Researcher: My target is [ribosomal protein bS18]-alanine N-acetyltransferase from Bacilli: MEIKSAECSKYSLTELSDLLFELLEATYVQSPWSEKYLMTDLEATTSHYLLAFERGRLIGMLAFSRLMDELEITNLAVHPEFQGQGIATKLLTELSAFPGQLFLEVRASNHAARHCYEKFGFKIYHTRKNYYDKPLEDALLMRKEQF

The starting design is a 76-residue minibinder: MSIADRFDLDPDERAIVEEIIDFIERQAAEGVPVERAFRRLIRLLLEEPDAVLGQREHRRLFRQYFGPLLDYFRAQ

Predicted complex (target, then binder):
Amino acid sequence: MEIKSAECSKYSLTELSDLLFELLEATYVQSPWSEKYLMTDLEATTSHYLLAFERGRLIGMLAFSRLMDELEITNLAVHPEFQGQGIATKLLTELSAFPGQLFLEVRASNHAARHCYEKFGFKIYHTRKNYYDKPLEDALLMRKEQF
Amino acid sequence: MSIADRFDLDPDERAIVEEIIDFIERQAAEGVPVERAFRRLIRLLLEEPDAVLGQREHRRLFRQYFGPLLDYFRAQ
């Protein structure tokens, strides 16, 4: 398994968009990002992507936005066939050197993701009631300070 | 004429971007340096989620237009 930034990859933006959308479609019942949103996010100067490859196949990704001294994780996905192998943890570990605050939002019911984030050092600092829909659900806001 | 006219925004997106611009302009009117105004906005968006500027769509559009907005205000 190899982790690369999207900027260091050999793929065009269109190729990346296709690969990432396929990964999201495989990972979620319904992709949380439309193809249009994904292309827009790939083009944003604040957006960064870490890509996990296995034998040339995209099997995981970590999307984040860097805004000066702050970093927000906006998406973390691992292909179902490769889940449970520590890939999400390895992707998160690539952010260990970022000198600042890291933030994210997660469904309260997503215990696997919450556990992974807590293990990485994120702590819940706020709960937004009924933040997500379909189904209606609270969001947990988590942060980690890396100084 | 608003800097938001430079972006291809639908009316809902424009209203949100205008609120972001208004925040930065109010900071500038108080003599706050541009970089500090943007750092304060980032903290409101990420650390104070109950604020109007902390809503999900404000955060999304701020991430999208942060670079162009910062460049514009630095050039003033």
């Amino acid at each position: 398994m190899e982790i690369k930034s999207a900027e260091c990859s050999k793929y065009s933006l269109t190729e990346l968009s296709d690969l990432l959308f396929e990964l999201l479609e495989a990972t979620y019942v319904q992709s949380p990002w439309s193809e249009k949103y994904l292309m827009t996010d790939l083009e944003a100067t604040t957006s960064h992507y870490l890509l996990a490859f296995e034998r040339g196949r995209l099997i995981g990704m970590l999307a984040f936005s860097r805004l000066m001294d702050e970093l927000e994780i906006t998406n973390l996905a691992v292909h179902p066939e490769f889940q449970g192998q520590g890939i999400a943890t390895k992707l998160l570990t690539e952010l260990s050197a970022f000198p600042g605050q890291l933030f994210l939002e997660v469904r309260a019911s997503n215990h696997a993701a919450r556990h992974c984030y807590e293990k990485f050092g994120f702590k819940i600092y706020h709960t937004r009631k009924n933040y997500y829909d379909k189904p209606l659900e609270d969001a947990l806001l988590m942060r980690k300070e890396q100084f | 004429m608003s800097i938001a006219d430079r972006f291809d925004l639908d009316p809902d997106e424009r209203a949100i971007v205008e609120e972001i611009i208004d925040f930065i302009e109010r900071q500038a009117a108080e003599g706050v340096p541009v970089e500090r105004a943007f750092r304060r906005l980032i903290r409101l968006l990420l650390e104070e989620p109950d604020a109007v500027l902390g809503q999900r769509e404000h955060r999304r559009l701020f991430r999208q237009y942060f670079g162009p907005l910062l460049d514009y205000f630095r050039a003033q």

How does it sit?

Modeller: Its second helix lies across target L67, M68 and F103, with binder R39 and R43 pairing with target D69 and E70. The following loop meets target H126 and R128, and the third helix reaches target T46, E72, E105 and Y131. All structures and effects on binding here are computed predictions, not measurements.

Researcher: If E47L were the only difference, would binding remain the same?

Modeller: No, it is predicted to increase. Binder E47 rests on target F103 close to the similarly charged E70. Leucine keeps the F103 contact, and its backbone takes over a hydrogen bond to target Y125 from binder L46. Removing the repulsion probably helps. This candidate becomes the template, the best design so far, on which replacements are made.

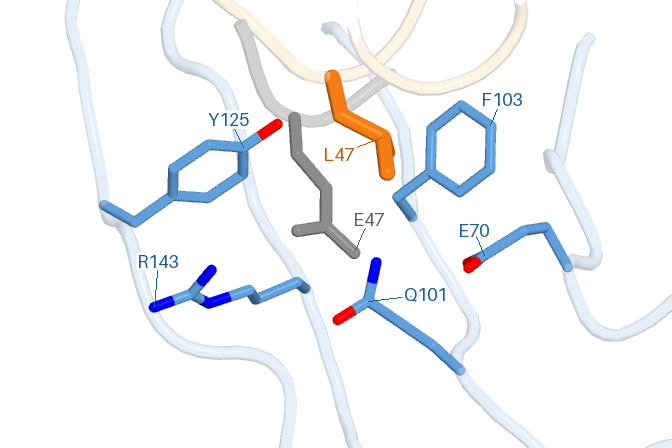
E47L, with the old side chain gray, the new one orange, and target residues including E70, F103 and Y125 blue. In every panel, a dashed line is a polar contact in that particular model; some don't hold up in repeat predictions, and the text doesn't count them.

Researcher: What would you anticipate from I42Y/E48L?

Modeller: A steep predicted decline. Binder I42 nestles against target L67, M68 and E70, while binder E48 only grazes target R128. The candidate cannot be placed reliably. Tyrosine may be too bulky there, but neither replacement can be blamed alone.

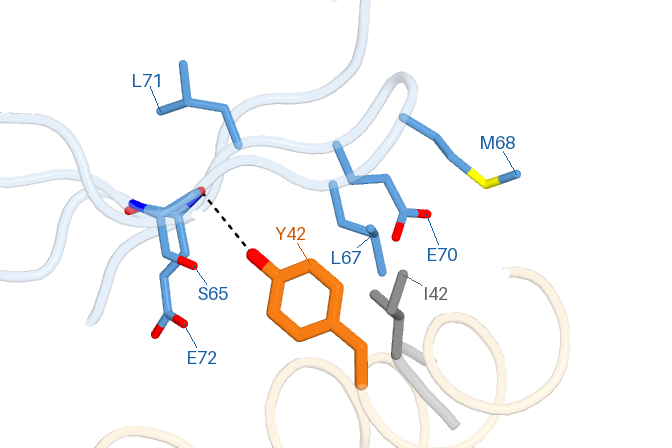
I42Y beside target L67, M68 and E70.

Researcher: Is R60Q something I'd regret ordering?

Modeller: Probably; predicted binding gets worse. Binder R60 lies against target Y37, whereas glutamine finds no lasting partner. The shorter side chain may not reach the ring.

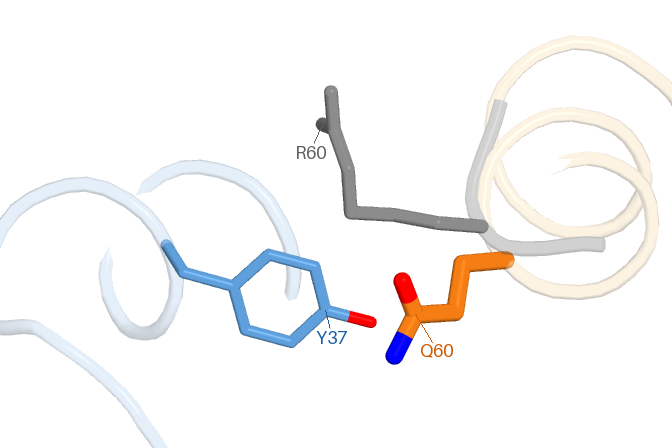
R60Q beside target Y37.

Researcher: Would binding stay the same with L47Y/R56E?

Modeller: No, it is expected to decrease. Tyrosine still touches target F103, but the backbone bond to target Y125 returns to binder L46. Glutamate still contacts target Y131, though without arginine's hydrogen bond to its backbone. Either replacement could be responsible.

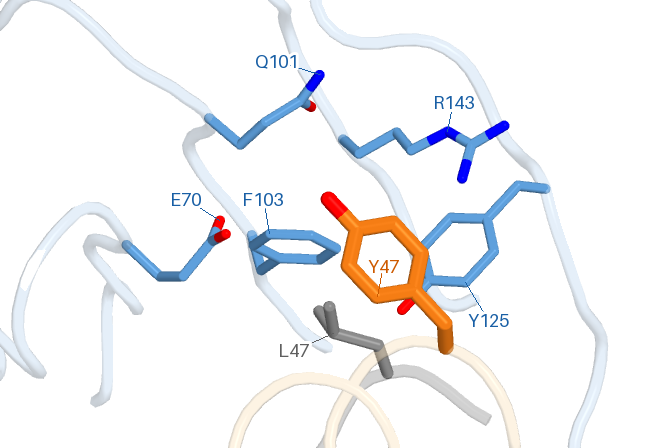
L47Y near target F103 and Y125.

Researcher: What outcome would you expect from E35L?

Modeller: A large drop in predicted binding. Binder E35 leans on target M68. Leucine might seem a natural partner for methionine, but the candidate has no dependable pose, so contacts don't explain the loss.

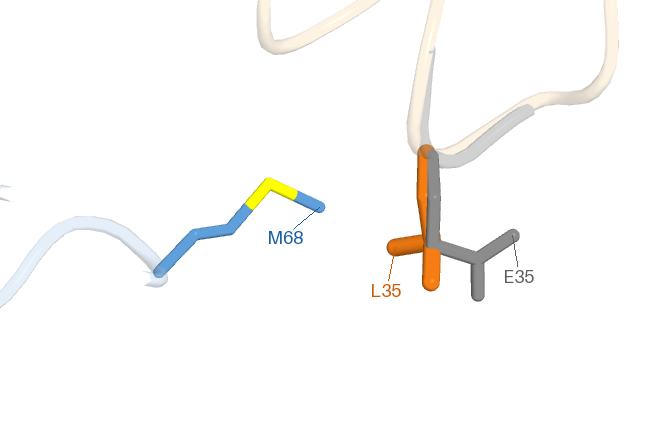
E35L near target M68, with the candidate laid onto the earlier design's pose.

Researcher: Would I regret ordering L46M?

Modeller: No, it improves modelled binding. Binder L46 touches target F103, and methionine reaches target L67 as well. Its longer, flexible chain plausibly bridges these hydrophobic residues. This becomes the template.

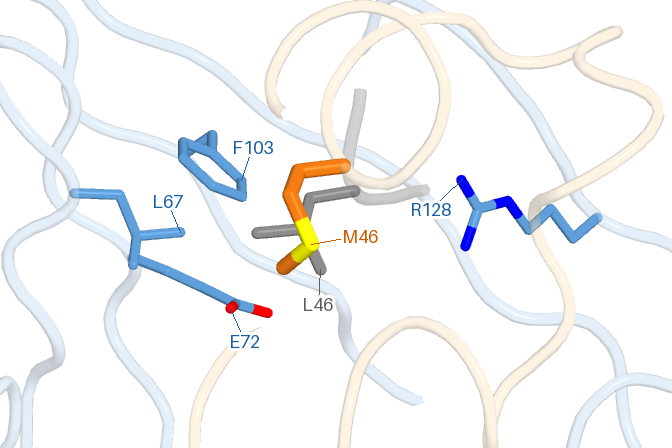
L46M near target L67 and F103.

Researcher: With R59S/L70Y, would binding be unchanged?

Modeller: No, it is predicted to increase. Binder R59 forms a salt bridge with target E105 and contacts Y131, but presses against the positively charged target R128. Serine hydrogen-bonds to R128 instead. At binder position 70, leucine's contact with target M68 gives way to tyrosine's with T46 and L67. The binder shifts, gaining salt bridges to target E70 and a backbone bond to R128 while giving up some packing, including binder M46 against target L67. Both replacements enter the template.

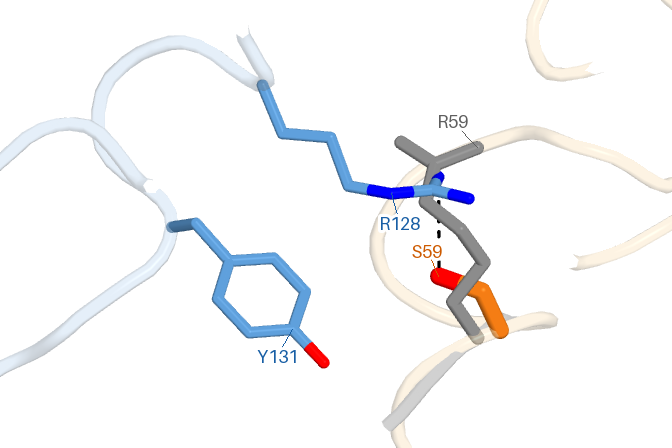
R59S near target R128 and Y131, with the old binder laid onto the new pose.

Researcher: What do you anticipate for E35D/M46L?

Modeller: A predicted improvement. Aspartate touches target L67 and M68, as glutamate does in the shifted pose, and the restored leucine keeps target F103. The backbone bond to target Y125 passes from binder position 46 to L47. These small differences don't explain the gain or single out either replacement. Both carry forward.

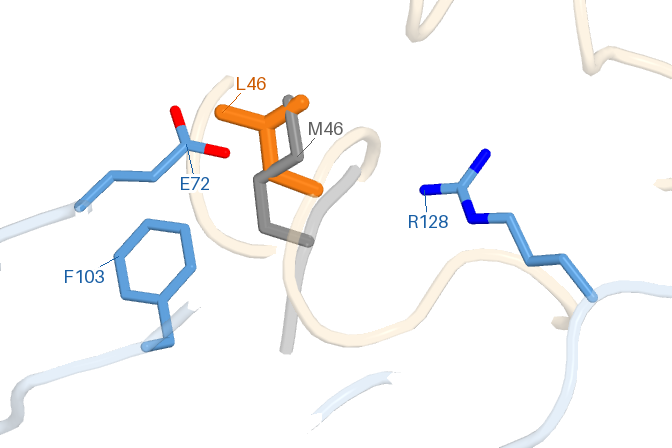
M46L near target E72, F103 and R128.

Researcher: Is S59R/Y70L an order I'd regret?

Modeller: Probably; computed binding gets much worse. Arginine trades serine's hydrogen bond to target R128 for a close approach of like charges, and leucine leaves target T46 and L67 for M68. The pose moves, and binder I42 loses target F103.

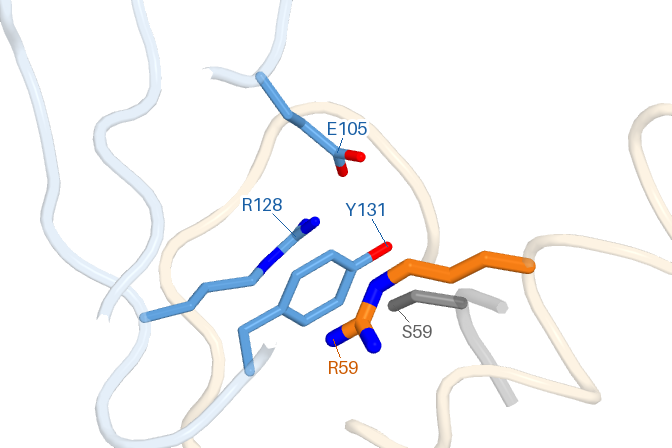
S59R near target E105, R128 and Y131.

Researcher: If D50E/S59R were the only difference from the template, would binding hold steady?

Modeller: No, it is predicted to fall sharply. Binder D50 has no stable partner, and glutamate merely brushes target H126. Arginine pairs with target E105 but again sits near R128, and the binder shifts.

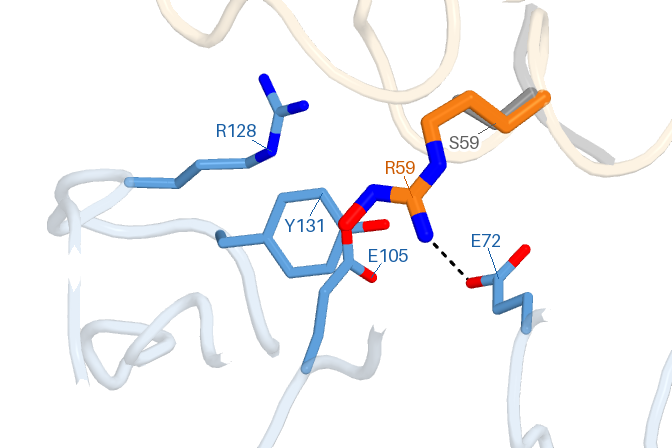
S59R near target E105, R128 and Y131, with the old binder superimposed on the new pose.

Researcher: What would you expect from S59R/F66M?

Modeller: A large predicted decline. In the template, binder S59 bonds to target R128, and binder F66 covers target T46 and L67. No trustworthy arrangement emerges for the candidate, so its contacts are unknown.

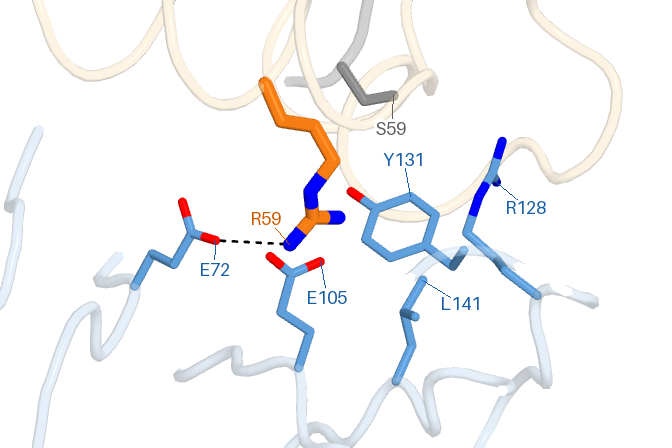
S59R among target E72, E105, R128 and Y131.

Researcher: Would I regret D50E/F66M?

Modeller: Probably; modelled binding is far worse, again without a reliable pose. Since binder D50 makes no lasting contact, I suspect the loss of the aromatic ring against target T46 and L67, though this pair doesn't isolate it.

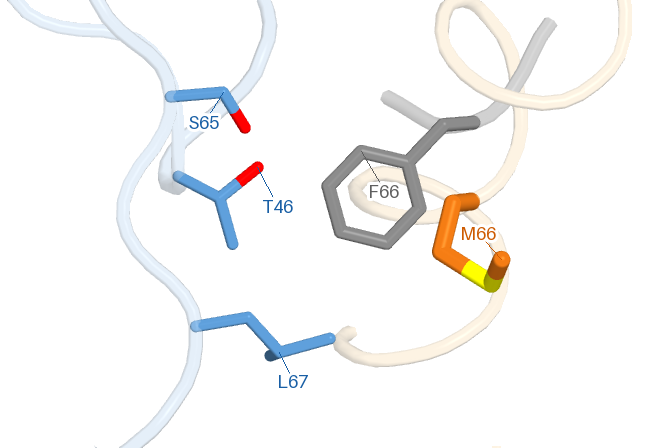
F66M beside target T46, S65 and L67.

Researcher: Would D35E/S59R leave binding as it is?

Modeller: No, it is expected to decrease greatly. Binder D35 touches target L67 and M68, while glutamate keeps only M68. Arginine forms salt bridges with target E72 and E105, yet the pose shifts and target R128 loses its hydrogen bonds to binder positions 45 and 59.

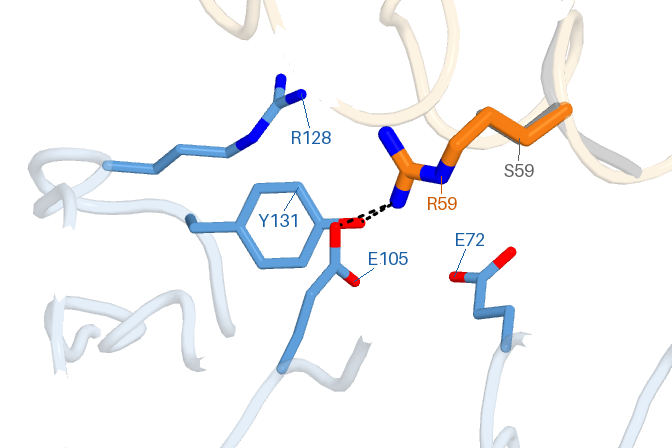
S59R near target E72, E105 and R128, with the old binder laid onto the new pose.

Researcher: What do you anticipate from S59R alone?

Modeller: A severe predicted decline, so this replacement is enough by itself. Arginine gains bonds to target E105 and Y131 but gives up serine's bond to R128. As the binder moves, its D35, R36 and I42 lose target L67, M68 and F103, respectively. I infer that a long, positive side chain beside target R128 suits the template's pose poorly, even with a salt bridge to compensate.

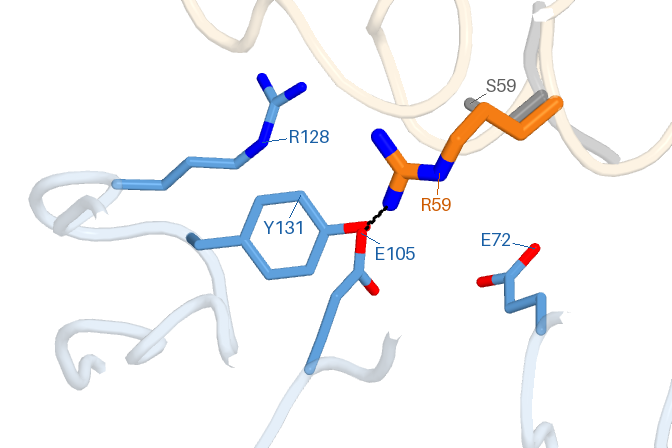
S59R beside target E105, R128 and Y131, with the old binder overlaid on the new pose.

Researcher: Is S59R/R60Q something I'd regret ordering?

Modeller: Probably; predicted binding gets worse, though less so than with S59R alone. Binder R59 pairs with target E72 and E105 but crowds R128 where serine would bond, and the binder's backbone bonds to target R128 and Y125 disappear. Either residue at binder position 60 only skims target Y131, so its contacts don't explain the milder loss.

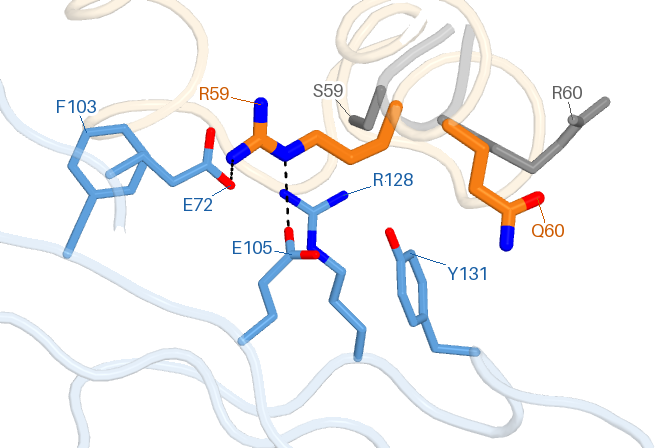
S59R/R60Q near target E72, E105, R128 and Y131.

Researcher: If D50E were the only difference, would binding remain the same?

Modeller: Yes, it is predicted to stay about the same. Neither acid holds a steady contact with the target, and the template is kept. This strengthens the suspicion that F66M drives the decline in D50E/F66M.

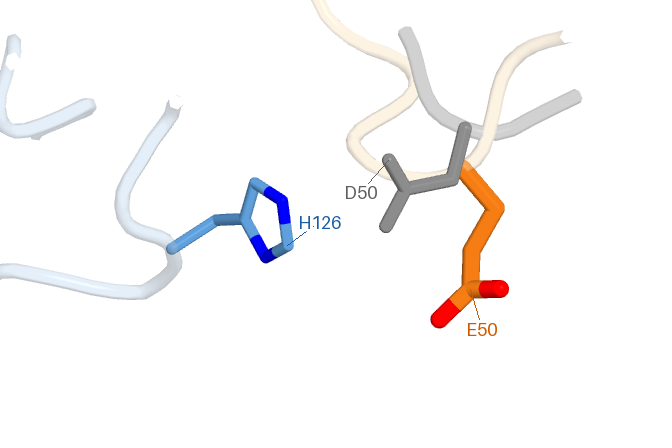
D50E near target H126.

Researcher: Which design comes out best overall?

Modeller: The one carrying E35D/E47L/R59S/L70Y, with a confidently modelled interface and far better predicted binding than the start: MSIADRFDLDPDERAIVEEIIDFIERQAAEGVPVDRAFRRLIRLLLLEPDAVLGQREHSRLFRQYFGPLYDYFRAQ

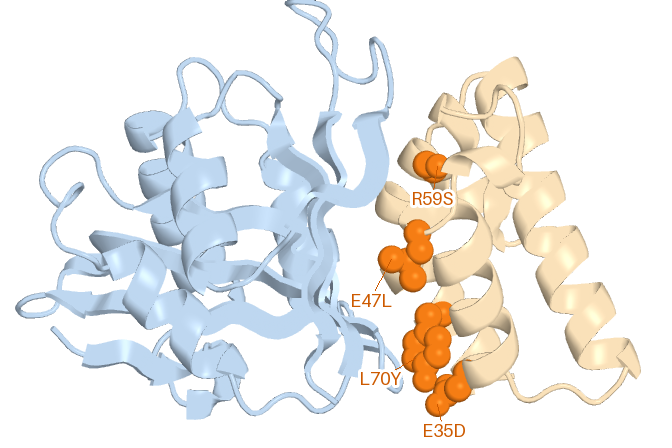
The whole final complex, with the target pale blue, the binder pale orange and the side chains that differ from the start as orange spheres.

Researcher: What does this target want from a binder?

Modeller: The predictions favor hydrophobic cover for target L67 and F103, supplied by binder I42, L46 and L47, with aromatic F66 and Y70 against target T46 and L67. Methionine also serves at binder position 46, and Y70 and D35 improve predicted binding only as members of pairs, so their own contributions are uncertain. Around that patch, binder D35 rests on target L67 and M68, binder R39 and R43 meet the acidic target D69 and E70, and binder R63 pairs with target E72 and E105. At binder position 59, the preference is for small, neutral serine, which can hydrogen-bond to target R128.

In the binder, the predictions argue against arginine at 59, glutamate at 47 and leucine at 35, and less certainly against tyrosine at 42 or methionine at 66. They favor judging a charged residue by all its neighbours, since an extra salt bridge can come with a nearby repulsion and lost contacts elsewhere.